Mutants of a nanobody against MucB

The starting design was a 121-residue nanobody (VHH) modelled against MucB, the sigma-22 factor regulatory protein of Pseudomonadaceae. The structures and binding effects described here are plausible, but all were computed and none was measured.

Target sequence: MRERLLQLDGPTQEVVRVNGRAQCVSGSLSDQMSDGQVWPARALDAKQLSEWYDLRLAGESRVAGRPAVVLTLTPRDQHRYGFELHLDSETGLPLKSLLLGDKGQLLERFQFTRIDTATALADADLQPGSSCKAVRTAEAKDDKPASWRSDWLPPGFSLTSAQVRRSPASAEPVSSLLYSDGLARFSVFLEPLHGAVVEDARSQLGPTVMVSKRVSTADGDVMVTVVGEIPLGTAERVALSMRAAEATATQ

Starting nanobody: QVQLQESGGGLVQAGGSLRLSCTTSGFTFGYRADSWFRQAPGEEREFVGAIRKSTGSTDYADSVKGRFTISRDNAKNTFYLQMNSLKTEDTAVYYCAREFMGPDFNLYNVWGQGTQVTVSS

Predicted structure:
Amino acid sequence: MRERLLQLDGPTQEVVRVNGRAQCVSGSLSDQMSDGQVWPARALDAKQLSEWYDLRLAGESRVAGRPAVVLTLTPRDQHRYGFELHLDSETGLPLKSLLLGDKGQLLERFQFTRIDTATALADADLQPGSSCKAVRTAEAKDDKPASWRSDWLPPGFSLTSAQVRRSPASAEPVSSLLYSDGLARFSVFLEPLHGAVVEDARSQLGPTVMVSKRVSTADGDVMVTVVGEIPLGTAERVALSMRAAEATATQ
Amino acid sequence: QVQLQESGGGLVQAGGSLRLSCTTSGFTFGYRADSWFRQAPGEEREFVGAIRKSTGSTDYADSVKGRFTISRDNAKNTFYLQMNSLKTEDTAVYYCAREFMGPDFNLYNVWGQGTQVTVSS
């Protein structure tokens, strides 16, 4: 899957990705080492989501000049936020997404101001412009990360991806895990400490929380960092529940 | 918004020393490491060294080990590259960068604008 992101206002900025990996970057945009999906990533599974959310059709709207159906997803527990989605009536694409707190307060809004689903794209439309410079990053590998599991996850969340990523900022790879309930997501990063002493931490920027906890393992201490748009208490409980499982090589 | 600004570049004779500074401001959420890169004309941008936020540990490219040292002054929101025993092959534009852990399963860099270092024989 090829994606081309262009900034149309202000300085020209461009990213071209193939299968989620950046091929080139221009301007001040960061080079991203990710195989994650650009929103909207995939069709929602209403049957799966109805176990964890109360789903309700809440009427109709119009977003980016397109008729849309309004779907509300109210969490059945305290471990996730609510959503109001405006889905394109023709394609089912999320045209607008509201993230809602436990009192119904708006935490975050994302929406298209314009979208075109009818115009066919030529291959040339997805080729990088002359100012888009090739990215020289280590390829993401499907190397098996150190075996890690969580003794507790919020109901409905499961591991959807696990990767070892090479950071240009260090020789040591970063292990990461992605968890999702089919709509909400959070990531866990695993960094060996090699005897360093660091304090646990938590912080929040808008609806995004970050919780770091030191976890002892047979191979030394690891800094576990949970990042996501989930309640702080949920992130803290996940961080405290992460365990290194016995590696097969230790037999 | 994250801003990184390099300073301290210039002309220096081979065997000399130079210290680069990178002043940081703005968004720090998810920041993992601070690093230096360099790019000579016609070449790819090359890793020079980095310092991790959590541990303070440093890592260097083989070509600069023992000659270059990274340090950080959190009170001044500044990190440094001390370059000693400079060689003509160290001539490049030097960039500072800050690496972040993102919520969508990614690591990414924010870059400074670059400062020229020229080492004359």
């Amino acid at each position: 899957m090829r994606e081309r992101l262009l900034q149309l206002d202000g300085p020209t900025q461009e990213v071209v990705r193939v299968n989620g990996r950046a091929q080139c970057v221009s301007g001040s945009l960061s080079d991203q080492m990710s195989d994650g999906q650009v929103w909207p990533a995939r069709a929602l599974d209403a049957k799966q989501l109805s176990e964890w959310y109360d789903l309700r059709l809440a009427g109709e709207s119009r977003v980016a000049g397109r008729p849309a159906v309004v779907l509300t997803l109210t969490p059945r527990d305290q471990h996730r936020y609510g959503f109001e989605l405006h889905l394109d009536s023709e394609t089912g694409l999320p045209l607008k997404s509201l993230l809602l707190g436990d009192k119904g307060q708006l935490l975050e809004r994302f929406q298209f101001t314009r979208i075109d689903t009818a115009t066919a794209l030529a291959d040339a439309d997805l080729q990088p412009g002359s100012s888009c410079k090739a990215v020289r990053t280590a390829e993401a590998k499907d190397d098996k990360p150190a075996s890690w599991r969580s003794d507790w996850l919020p109901p409905g969340f499961s591991l959807t991806s696990a990767q070892v990523r090479r950071s240009p900022a260090s020789a040591e790879p970063v292990s990461s895990l992605l968890y999702s309930d089919g709509l909400a997501r959070f990531s866990v990063f695993l960094e060996p400490l090699h005897g360093a002493v660091v304090e646990d931490a938590r912080s929040q920027l808008g609806p995004t929380v970050m919780v770091s906890k030191r976890v002892s393992t047979a191979d030394g201490d690891v800094m576990v960092t949970v990042v996501g748009e989930i309640p702080l208490g949920t992130a803290e409980r996940v961080a405290l529940s992460m365990r290194a499982a016995e590696a097969t090589a230790t037999q | 918004q994250v801003q990184l600004q390099e300073s301290g570049g210039g002309l220096v004779q081979a065997g000399g020393s130079l210290r680069l500074s990178c002043t940081t401001s703005g968004f720090t959420f998810g920041y993992r490491a601070d690093s230096w890169f360099r790019q000579a004309p016609g070449e790819e941008r090359e890793f020079v060294g980095a310092i991790r936020k959590s541990t303070g540990s440093t890592d260097y490219a083989d070509s600069v080990k023992g000659r270059f040292t990274i340090s950080r002054d959190n009170a001044k929101n500044t990190f440094y590259l001390q370059m000693n025993s400079l060689k003509t092959e160290d001539t490049a534009v030097y960039y500072c960068a800050r690496e972040f852990m993102g919520p969508d399963f990614n690591l990414y860099n924010v870059w400074g604008q670059g400062t020229q270092v020229t080492v004359s024989s």

Residues are numbered sequentially along each chain, not by an antibody scheme. The nanobody laid CDR3 across the target's strands. There its M101 rested on target F189 and T225, its F105 covered a patch including target S176 and L178, and the backbones of its P103 and F105 hydrogen-bonded to target S187. In CDR1, F29 lay against target residues between S203 and M210. Binder R32 and R52 each formed a salt bridge with target E191, while framework residues F37 and F47 met a target loop at P168.

The first mutant was F29V/A33F, both in CDR1. What the pair did, basically, was boost predicted binding. F29 had touched target S203, Q204, L205, T208, V209 and M210, of which the smaller valine kept only M210. At position 33, alanine had hardly reached target A169, whereas phenylalanine sat against both A169 and S170. Binder N106 also gained a hydrogen bond to target R165. Less bulk at 29 or better coverage of the loop could have helped, but this mutant did not separate the two. Both mutations were carried forward.

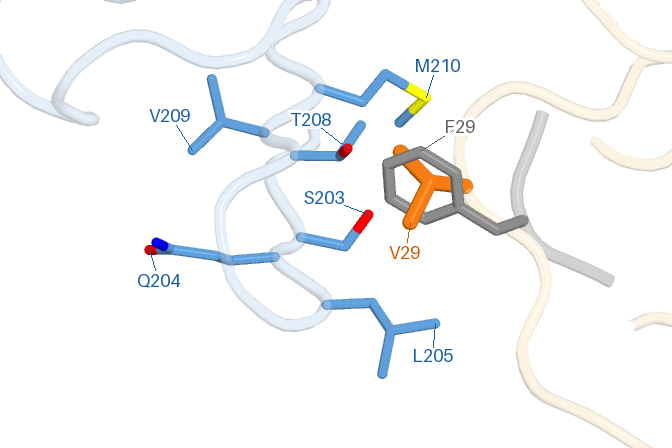
F29V beside target S203, Q204, L205 and M210, with the old side chain in gray, the new one in orange and target residues in blue. Throughout, dashed lines are the polar contacts of just the one model drawn; the description keeps to bonds found in a majority of the models.

Adding V110N to the best design so far made no real difference to predicted binding. Neither valine nor asparagine held a steady contact with the target from this CDR3 position, which probably explains why a polar group was tolerated. The neighbouring binder W111 lost its contact with target D31 at no evident cost. V110 was retained.

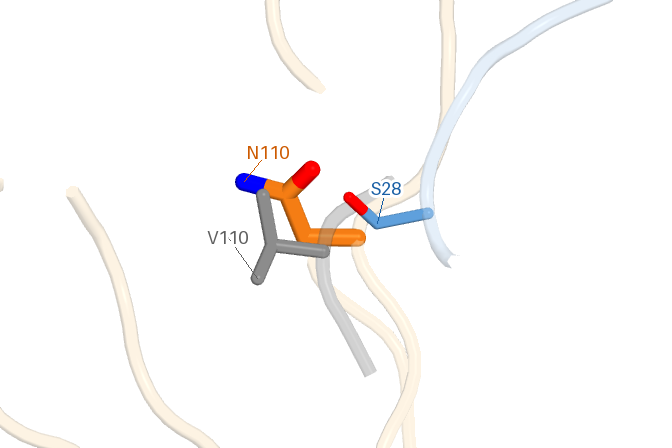
V110N, shown with target S28.

Following R32K/S35T, the target was predicted to be bound far worse than by the best design so far. Binder R32 had lain against target E191 and formed a salt bridge with it, while S35 had only grazed target A169. The mutant could not be placed reliably, so its contacts were unknown. Lysine keeps the charge but lacks arginine's flat, multi-point hydrogen-bonding group, and threonine adds a branch near the backbone. Either change might have been responsible, and neither was kept.

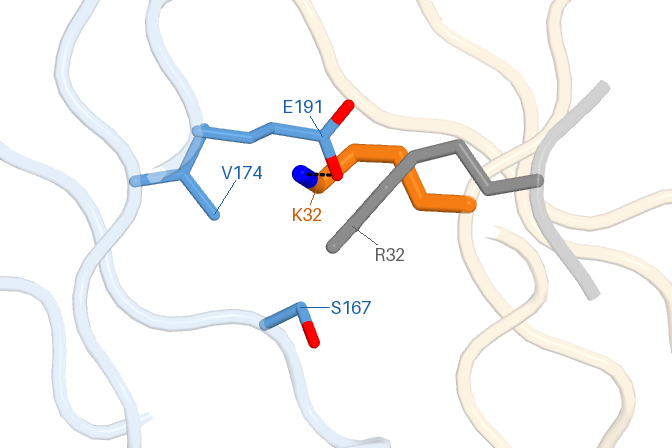
R32K, shown with target S167, V174 and E191.

Next came R52I/F105N/L107T, which basically left predicted binding as it was. In CDR2, isoleucine gave up the salt bridge from position 52 to target E191, and binder R32 lost its own bridge too. In CDR3, threonine only brushed target F189, where leucine had met R165, V174 and F189. N105, however, hydrogen-bonded to target S161 and S176 and kept backbone bonds to R165 and S187. These new polar contacts may have offset the losses. The mutations were not carried forward.

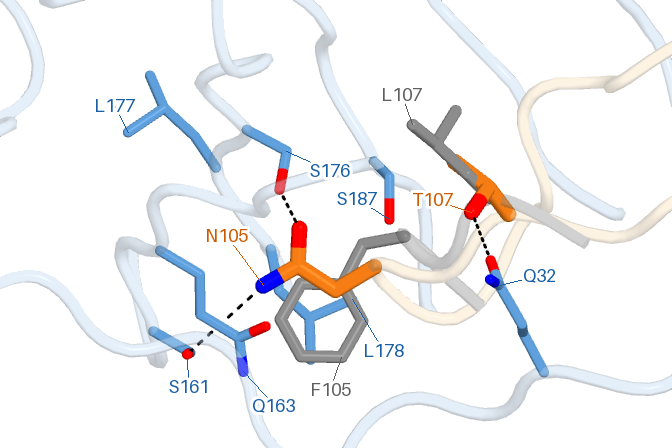
F105N and L107T among target residues including S161, Q163, S176, L178 and S187.

With G102K added to the binder, modelled binding was about the same. Glycine had made only glancing contact with target S187, F189 and V227, and lysine did no more. A long, charged side chain apparently found room at this point of CDR3 but no partner. A few added contacts elsewhere, such as binder P103 with target G228, brought no clear benefit, and the mutation was set aside.

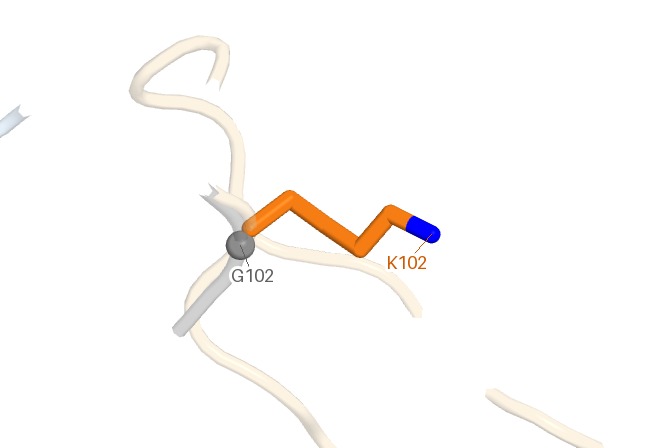
G102K, with no target residue close enough to be drawn.

Following M101F, the target was expected to be bound better than by the best design so far. Methionine had touched target F189 and T225. Phenylalanine kept both and also reached E191 and V227, so a broad, rigid ring seemed to cover these strands more fully than the flexible methionine. Elsewhere, binder V29 gained contact with target Q204, and R32 lay less closely against E191 while keeping its salt bridge. M101F joined F29V/A33F in the best design so far.

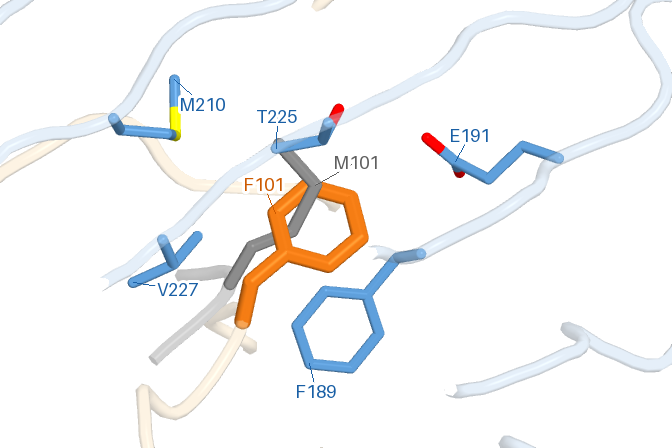
M101F, shown with target F189, E191, M210, T225 and V227.

What R32F did was reduce predicted binding sharply. The new ring lay against target F189, E191 and T225, but it could not replace arginine's salt bridge to E191. The binder shifted on the target, and its F101 lost contact with E191 and T225. The two rings may have competed for one surface while leaving an acidic group beside a nonpolar side chain. A new hydrogen bond from binder S54 to E191 did not make up the difference, and R32 stayed.

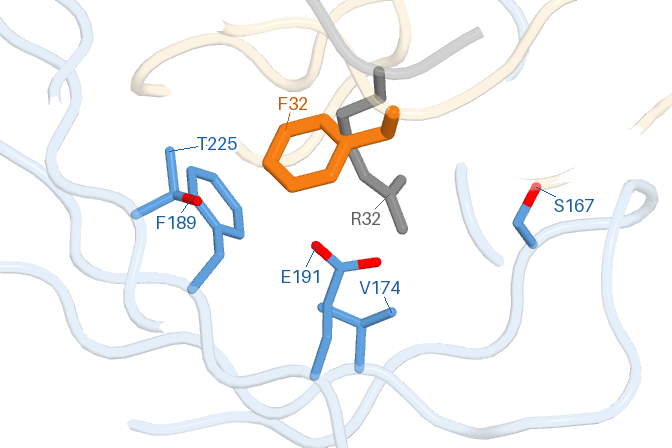
R32F, shown with target S167, V174, F189, E191 and T225.

Adding S35M to the binder made predicted binding neither tighter nor weaker to any clear degree. Methionine settled against target A169, which serine had scarcely reached, and binder F27 picked up contact with target L205. There seemed to be space for a flexible, uncharged side chain beside the target loop, but little reward for filling it. Serine was retained.

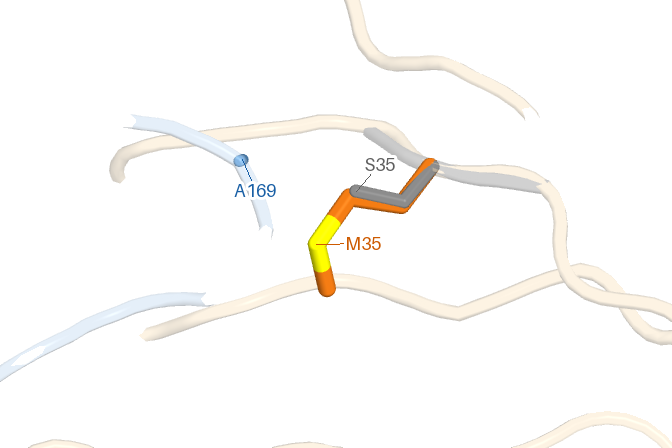
S35M beside target A169, with the old binder laid onto the new pose.

Following F101N/G102M/F105G, all in CDR3, the target was predicted to be bound better than by the best design so far. N101 touched only target F189, giving up E191, T225 and V227, and M102 made as little contact as glycine had. G105 lost the ring's packing against target S161, Q163, S176, L177 and L178 but kept the backbone hydrogen bonds to R165, S176 and S187. Binder F27 gained contact with target L205, and P103 with target G228.

The contacts did not readily explain the improvement, since much packing had gone. Perhaps a less bulky, more flexible loop made its backbone bonds with less strain. No single mutation could be credited, and all three were carried forward.

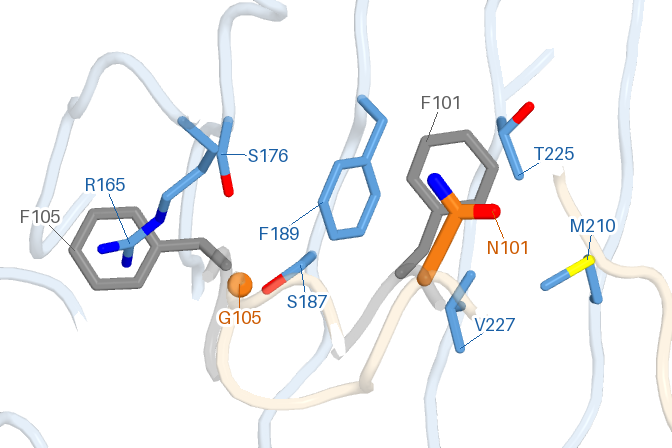
F105G and F101N among target residues including R165, S176, S187, F189 and T225.

The basic effect of S35R was a large drop in predicted binding. Unlike serine, arginine hydrogen-bonded to target S167 and pressed against A169, and binder R52 gained a salt bridge to target E172. However, framework F37 came away from target P168. Because methionine had been tolerated here, length alone was an unlikely cause. More probably, the bulky charged group was costly to bury and disturbed the seating of the target loop. The mutation was dropped.

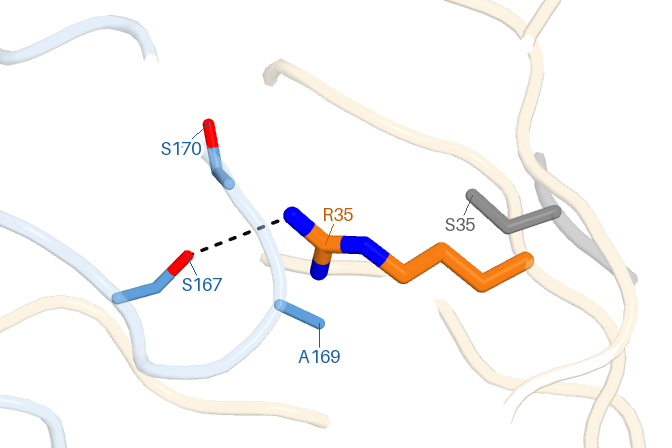
S35R, shown with target S167, A169 and S170.

Adding G105D to the binder made predicted binding weaker. Aspartate kept the backbone bonds to target R165, S176 and S187, and added a salt bridge with R165 and contact with L178. Yet the binder moved, its N106 lost the hydrogen bond to R165, and its P103 left target G228. Phenylalanine and asparagine had both been accommodated here in earlier backgrounds, so charge was a likelier problem than size, possibly through competition with N106 for R165. G105 stayed.

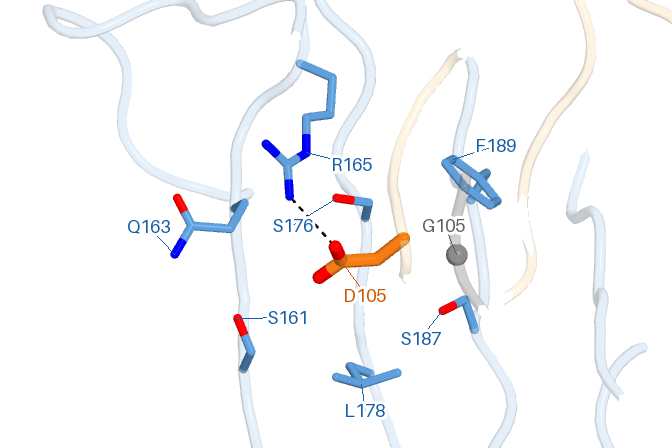
G105D among target residues including R165, S176, L178 and S187.

Following F33A, a return to the starting residue, the target was expected to be bound about as well as by the best design so far. The ring's contacts with target A169 and S170 shrank to a light touch on A169, and framework F47 lost A169 as well. Binder R32 gained hydrogen bonds to target S167 and S170, which may have compensated. This hinted that F29V had mattered more in the first mutant, although CDR3 had changed since then. F33 was retained.

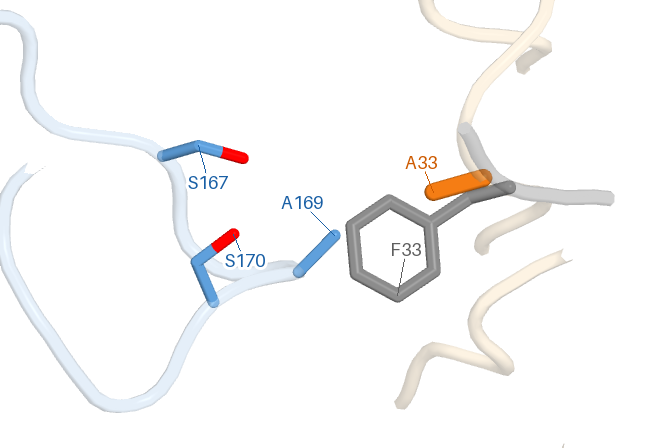
F33A, shown with target S167, A169 and S170.

What R52E/P103S/N109F did was greatly reduce predicted binding, leaving no trustworthy model of the complex. Binder R52 had bonded to target S170 and E191. P103 had rested on target V227 and G228 with its backbone bonded to S187, while N109 had made only marginal contact. Glutamate at 52 could have been repelled by E191, and serine at 103 could have loosened a turn held by proline. Neither idea was tested alone, nor was the new ring at 109, and all three mutations were dropped.

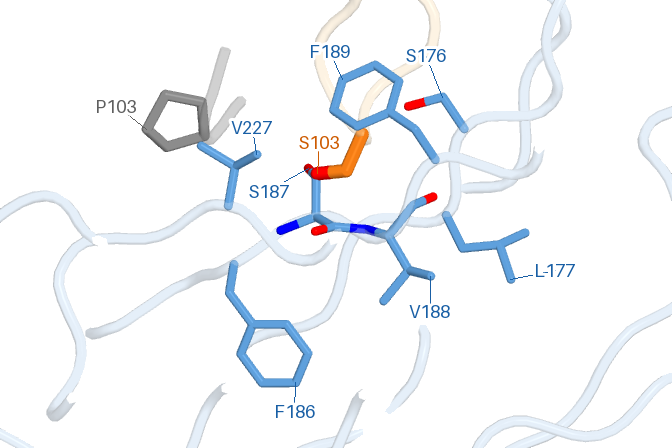
P103S near target F186, S187, F189 and V227, with the mutant laid onto the earlier design's pose.

Adding Y108N to the binder left modelled binding essentially no different. Tyrosine had hydrogen-bonded to target S28 and leaned on S28 and L29, whereas asparagine made no lasting contact. This target loop therefore seemed to contribute little through position 108. Y108 was retained.

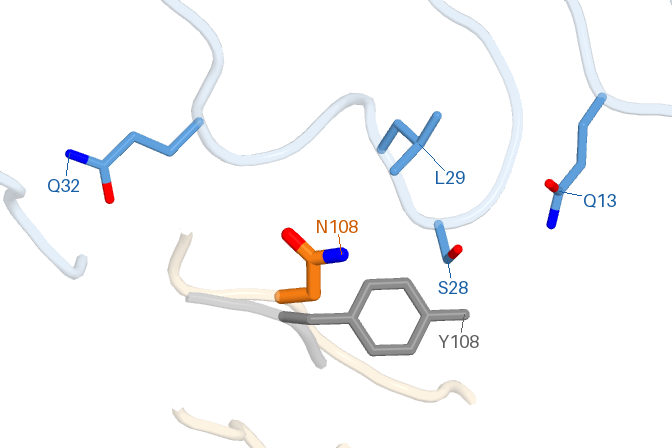
Y108N, shown with target Q13, S28, L29 and Q32.

The best design overall was F29V/A33F/F101N/G102M/F105G. Its predicted binding was far better than that of the starting design, and its interface was modelled with confidence.

Final nanobody: QVQLQESGGGLVQAGGSLRLSCTTSGFTVGYRFDSWFRQAPGEEREFVGAIRKSTGSTDYADSVKGRFTISRDNAKNTFYLQMNSLKTEDTAVYYCAREFNMPDGNLYNVWGQGTQVTVSS

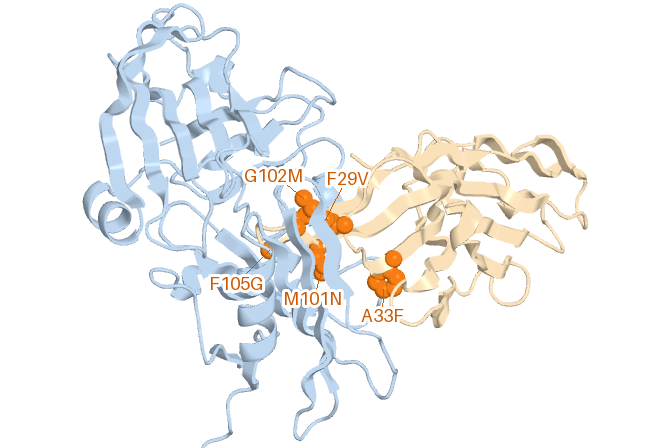
The whole final complex, with the target in pale blue, the binder in pale orange and the side chains that differ from the start as orange spheres.

Taken together, the predictions favored a CDR3 that gripped the target's strands largely through its backbone, with P103 bonded to target S187 and G105 to R165, S176 and S187. Binder N106 and L107 supported it at target R165 and F189. Phenylalanine was preferred to methionine at 101, yet N101, M102 and G105 together did better still, so more packing was not a dependable guide. The predictions also favored arginine at binder position 32 facing target E191, with R52 alongside, although a mutant lacking both salt bridges held level when CDR3 changed too. The best design placed a small hydrophobic residue at 29 against target L205 and M210, and kept framework aromatics F37 and F47 on target P168.

Binder positions 33, 102, 108 and 110 tolerated the single substitutions tried. The predictions argued against an aromatic ring at 32, arginine at 35 and aspartate at 105, each of which made new contacts while displacing existing ones. They also disfavored the combinations R32K/S35T and R52E/P103S/N109F, both of which altered an arginine facing target E191.